How does a small protein grip a surface where exposed tyrosines and glycines lie among charged side chains, beside a proline-containing loop? This site on a PadR family transcriptional regulator from the Terrabacteria group poses that problem to a 69-residue minibinder.

Target: MNTQFKKGVLELIVLKAIVSDDLYGYQLVSRINEVIQVNEGTIYPLLKRLSNDRLLESYLKESTEGPPRKYYHITSLGLERYDALLSEWTDFSDSVNAYLKGVE

Starting binder: GLSFEEYYQQLVALLFAKDYDRGKQLARRLAEQFPEYEFFAEALQEAGDDEEELREIFEFLFEFMDEAR

Predicted structure:
Amino acid sequence: MNTQFKKGVLELIVLKAIVSDDLYGYQLVSRINEVIQVNEGTIYPLLKRLSNDRLLESYLKESTEGPPRKYYHITSLGLERYDALLSEWTDFSDSVNAYLKGVE
Amino acid sequence: GLSFEEYYQQLVALLFAKDYDRGKQLARRLAEQFPEYEFFAEALQEAGDDEEELREIFEFLFEFMDEAR
């Protein structure tokens, strides 16, 4: 129903996951699935968009068992976006929760 | 049909050879036999002739195949 809302929440979660560590795509899908059910078809286009917007940068890291893996690193612009999204989410979720509880 | 390991080894060889046409065909057969890989087969078709996009999708596919091995 609200496609922009879902995209904003997933973007916040993806950026959060990378703030602490550089991750490759499988790790990201796997880690997010611990919280929200997602698949590679949802996450791959988002990673491309975030990289295109320069919120993430990527680099190849050699693997002993096959082709190199693409790791994602959060940029300073990405950190700014993360902070803004977290603040917006916090304000939004607090407002929704207050309304649902019937707080005056 | 091929075993999962045979798919992996052949796809790796085709990626290193930059034979993306055969790689796409083999990825489609992988997805017919192992449906969890359908996204990758579809994404490879949608990428057309874009070699950088094809390589990125193959590398992403291999991450998932590695974890299943």

All structures and binding changes here are computed, not measured. Each trial modifies the best design so far and is compared with it. Residues belong to the binder unless marked as the target's.

Trial 1. In helix 3, F39 rests on target E40, G41 and Y44; in helix 4, R55 grazes target L60. What does F39K/R55M do?

Prediction: The effect is strongly negative, and no reliable bound arrangement emerges. Losing the ring is a plausible cause, but this pair cannot separate the two replacements.

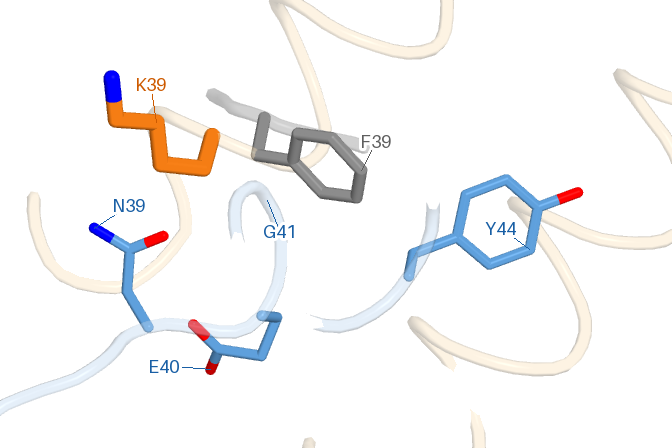
F39K near target E40, G41 and Y44, with the old side chain gray, the new one orange and target residues blue. Throughout, dashed lines are the polar contacts of just the one model drawn; the discussion ignores those that don't recur across predictions.

Trial 2. Along helix 4, F60 contacts target G25, E40 and Y44, and E67 meets target Y26. How does F60K/E67W fare?

Prediction: It comes out far behind, with its placement uncertain. Burying a lysine or crowding in a tryptophan could be responsible.

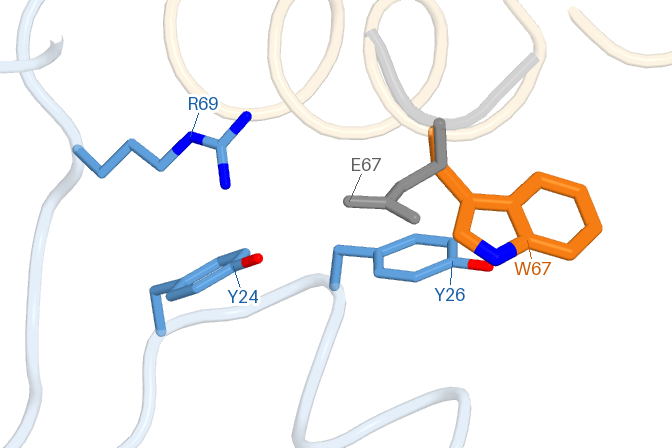
E67W laid onto the earlier design's pose, beside target Y24, Y26 and R69.

Trial 3. F60 lies against target G25, E40 and Y44, and F64, a turn along, against target Y26, V29 and E40. What about F60Y/F64I?

Prediction: The pair is expected to hurt badly, and yields no trustworthy complex. The added hydroxyl may not fit, or isoleucine may cover less surface than the ring.

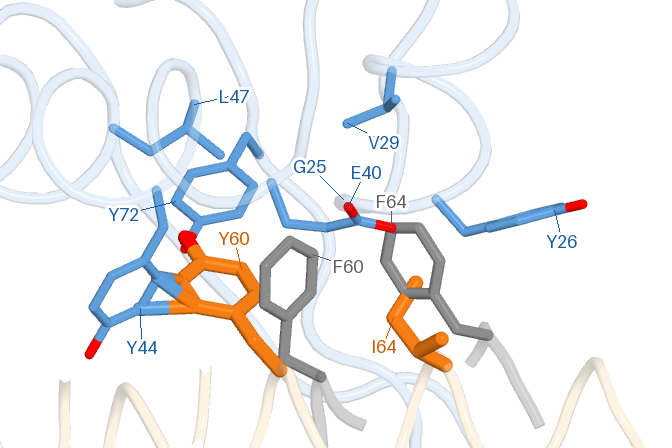
F60Y/F64I among target G25, Y26, V29, E40 and Y44.

Trial 4. What happens when F39K alone replaces the ring touching target E40, G41 and Y44?

Prediction: The variant falls far behind and cannot be placed reliably, so this replacement suffices for a large loss. Glycine leaves the target's helix surface exposed, which probably suits a flat ring better than a charged chain.

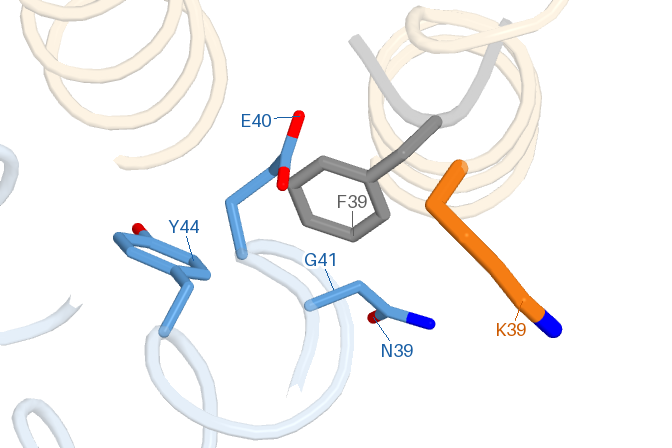
F39K beside target N39, E40, G41 and Y44.

Trial 5. The binder's terminal R69 only brushes target E65. What follows from R69V?

Prediction: The effect is negative. Valine makes no lasting target contact, and a loose attraction between opposite charges may have been lost.

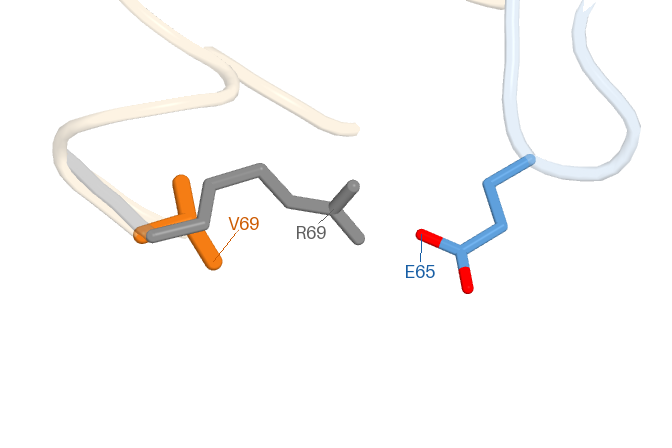
R69V near target E65.

Trial 6. In helix 4, E63 leans on target Y24 and hydrogen-bonds to the backbone of target G25 and Y26, while R69 skims target E65. How does E63L/R69A compare?

Prediction: It lands far behind, without a dependable binding geometry. Leucine cannot accept those hydrogen bonds, a likely cost, although removing the arginine may contribute.

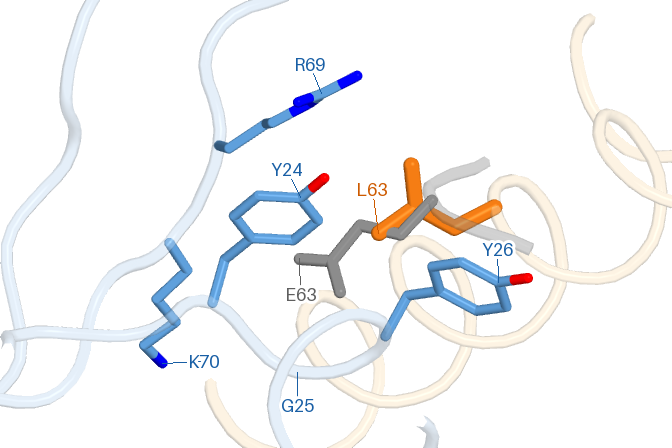
E63L beside target Y24, G25 and Y26.

Trial 7. With F39 on target E40, G41 and Y44, and E67 on target Y26, what does F39N/E67F bring?

Prediction: A large negative effect, and no clear docking position. Small, polar asparagine probably substitutes poorly for the ring, but neither replacement is isolated here.

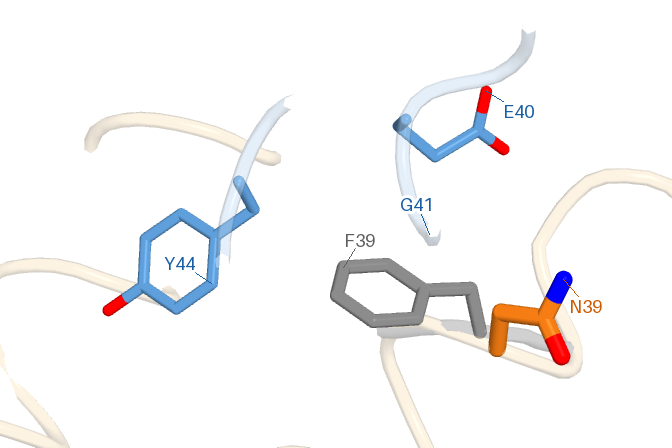
F39N laid onto the earlier design's pose, near target E40, G41 and Y44.

Trial 8. E56 in helix 4 forms salt bridges with target K48 and K70, also lying against the latter. What does E56Y change?

Prediction: It is expected to hurt. Tyrosine touches target Y44, K70 and Y72, hydrogen-bonding to the last. E53 also settles against target K48, and E59 pairs with target K70. These gains apparently do not repay the lost charge.

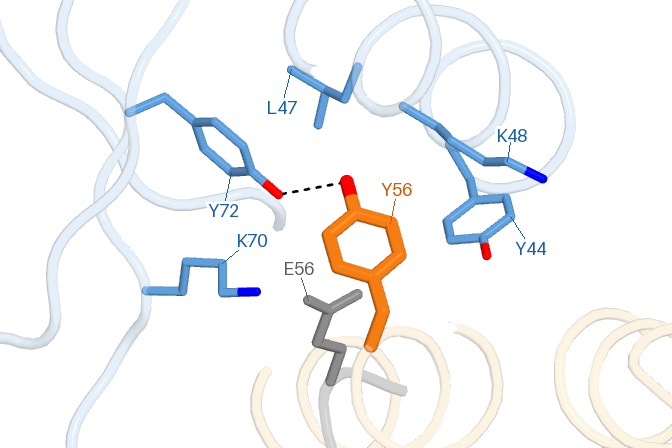
E56Y among target Y44, K48, K70 and Y72.

Trial 9. F60 spans target G25, E40 and Y44. How does the flexible, still hydrophobic F60M perform?

Prediction: It comes out behind. Methionine retains only target Y44, suggesting that the ring's breadth matters as well as its hydrophobicity.

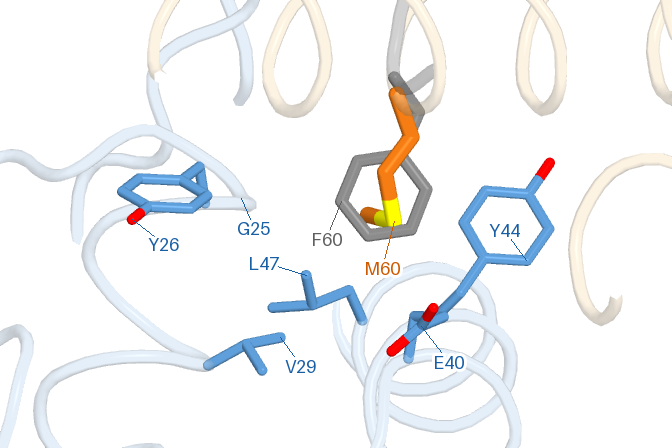
F60M near target G25, E40 and Y44.

Trial 10. What results from R69Y, at the terminus that lightly touches target E65?

Prediction: The effect is negative. Like valine, tyrosine finds no steady partner, consistent with a role for positive charge, though such faint contacts explain little.

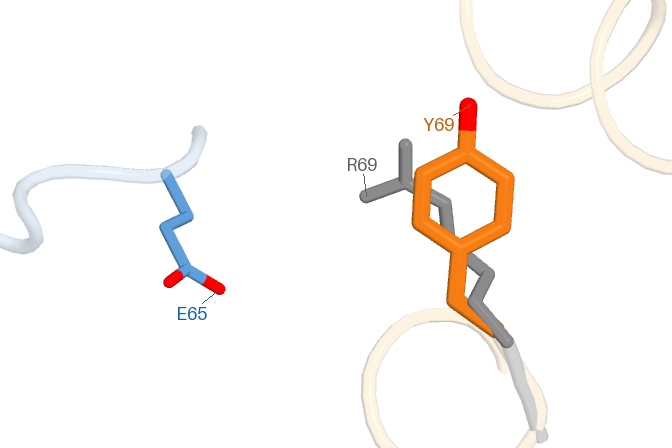
R69Y near target E65.

Trial 11. E67 rests against target Y26 near the end of helix 4. What does E67A do?

Prediction: It comes out ahead and becomes the best design so far. Alanine still touches target Y26, so contacts alone do not explain the gain. It may favor the helix or avoid the cost of stripping water from a carboxylate.

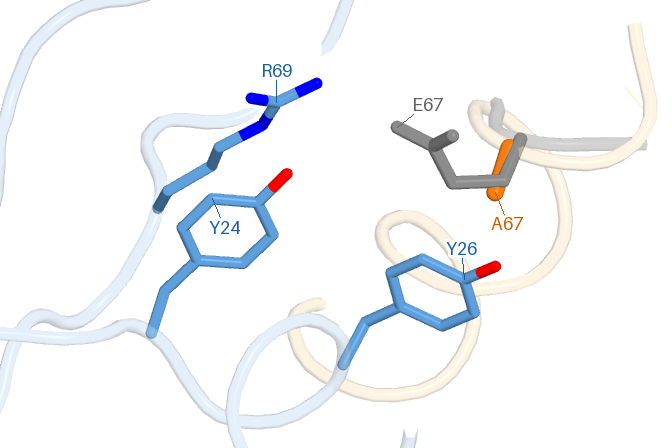
E67A beside target Y24, Y26 and R69.

Trial 12. With A67 in place, how does F39N alone affect the patch on target E40, G41 and Y44?

Prediction: It is expected to hurt greatly. Asparagine reaches only target E40. As with lysine, the likely problem is losing the ring's cover over target G41 and Y44.

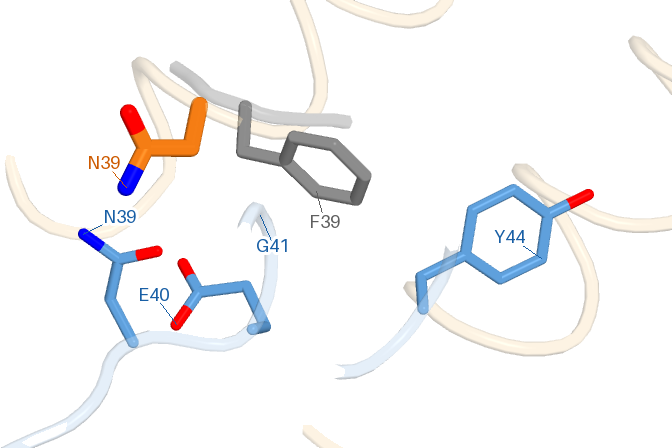
F39N beside target N39, E40, G41 and Y44.

Trial 13. E56 pairs with target K48 and K70, and neighboring I57 touches target Y44. What comes of shortening both with E56D/I57A?

Prediction: The effect is about neutral, and the pair is not kept. Aspartate retains the salt bridge to target K70, while A57 makes a backbone hydrogen bond with target Y44. Both replacements may be tolerated, or their effects may cancel.

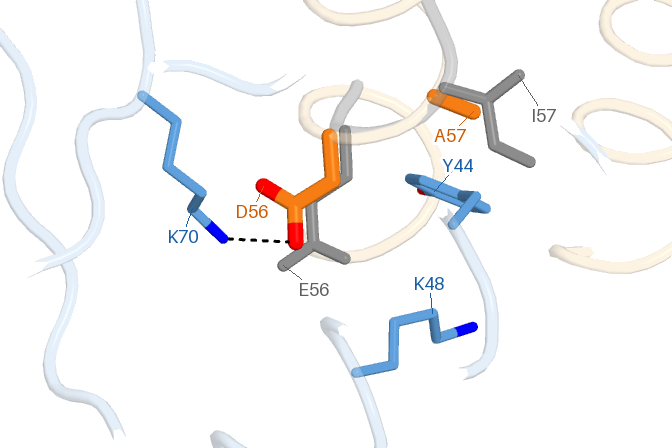
E56D/I57A near target Y44, K48 and K70.

Trial 14. F62 in helix 4 sits against target P67. Where does F62Y leave the design?

Prediction: It falls behind. The proline contact persists, leaving the loss unexplained; perhaps the hydroxyl is awkward to accommodate beside the target's loop.

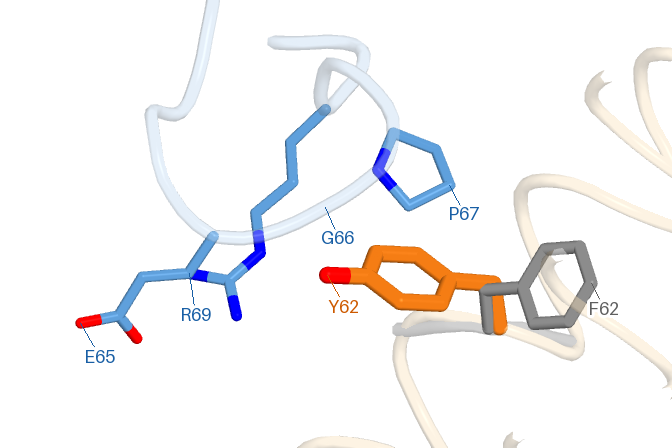
F62Y beside target E65, G66, P67 and R69.

Trial 15. How does E56L fare in place of the acid bridging target K48 and K70?

Prediction: The effect is strongly negative. Leucine touches target K70 but forms no salt bridge. Together with the tyrosine and aspartate variants, this suggests that the position needs negative charge.

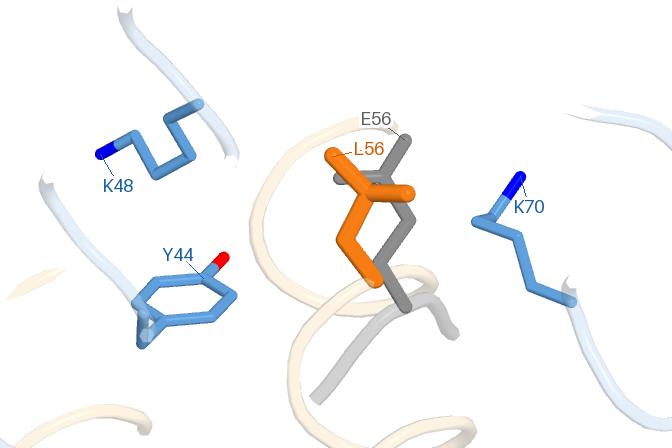
E56L near target Y44, K48 and K70.

Trial 16. F64 nestles against target Y26, V29 and E40. What does exchanging rings through F64H do?

Prediction: It comes out far behind, with no credible bound structure. Histidine is smaller and more polar, probably a poor match for the target's tyrosine and valine.

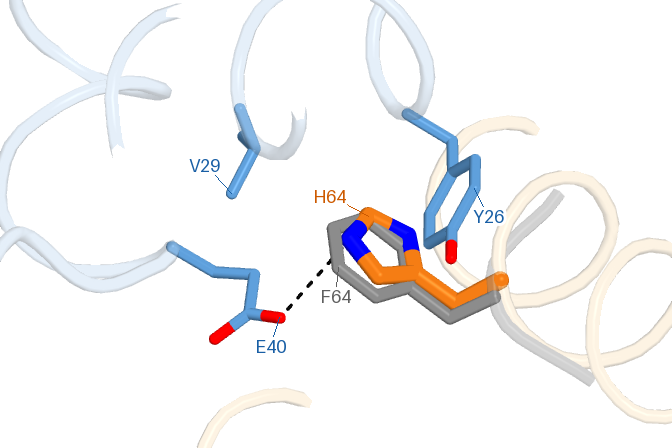
F64H among target Y26, V29 and E40.

Trial 17. E59 in helix 4 makes only glancing contact with target L60, P67 and P68. What about E59I?

Prediction: It is expected to help, and joins E67A in the best design so far. Isoleucine lies against target P68 and R69, and E63 gains a hydrogen bond to the backbone of target K70. A nonpolar side chain plausibly seats this loop more snugly.

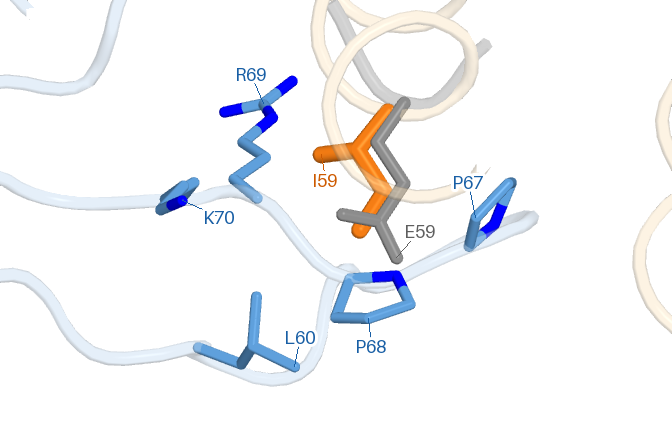
E59I beside target L60, P67, P68 and R69.

Trial 18. L15 in helix 1 now just grazes target P67, and E56 pairs with target K70. How does L15F/E56D compare?

Prediction: The effect is positive, and both replacements are kept. F15 brushes target P68, D56 preserves the salt bridge, and F16 gains contact with target G66 and P67. Better loop coverage may be the reason, but neither replacement can be credited alone.

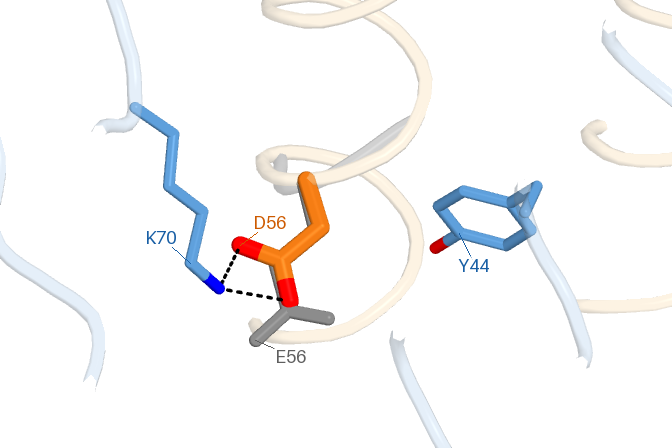
E56D near target Y44 and K70.

The best design overall carries L15F/E56D/E59I/E67A and comes out far ahead of the start in the prediction, with a confidently modelled interface.

Final binder: GLSFEEYYQQLVALFFAKDYDRGKQLARRLAEQFPEYEFFAEALQEAGDDEEELRDIFIFLFEFMDAAR

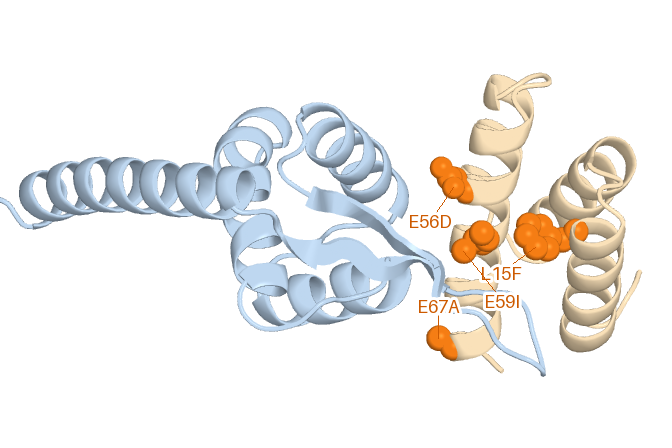
The whole final complex, with the target pale blue, the binder pale orange and side chains that differ from the start as orange spheres.

For this target, the predictions favor a core of phenylalanines: F39 over target G41 and Y44, F60 across target G25, E40 and Y44, and F64 against target Y26 and V29. Around that core they favor an acid at position 56 facing target K70. E63 supplies hydrogen bonds to the target's backbone, although its contribution is never tested alone. The target's proline loop appears to suit nonpolar partners such as I59, F62 and F16. Alanine is preferred to glutamate at position 67, and arginine to valine or tyrosine at the binder's terminus.

The replacements to avoid, by these predictions, are polar or charged substitutes for the core rings, methionine at position 60, an added hydroxyl at 62, and uncharged side chains at 56, even when they bring new contacts.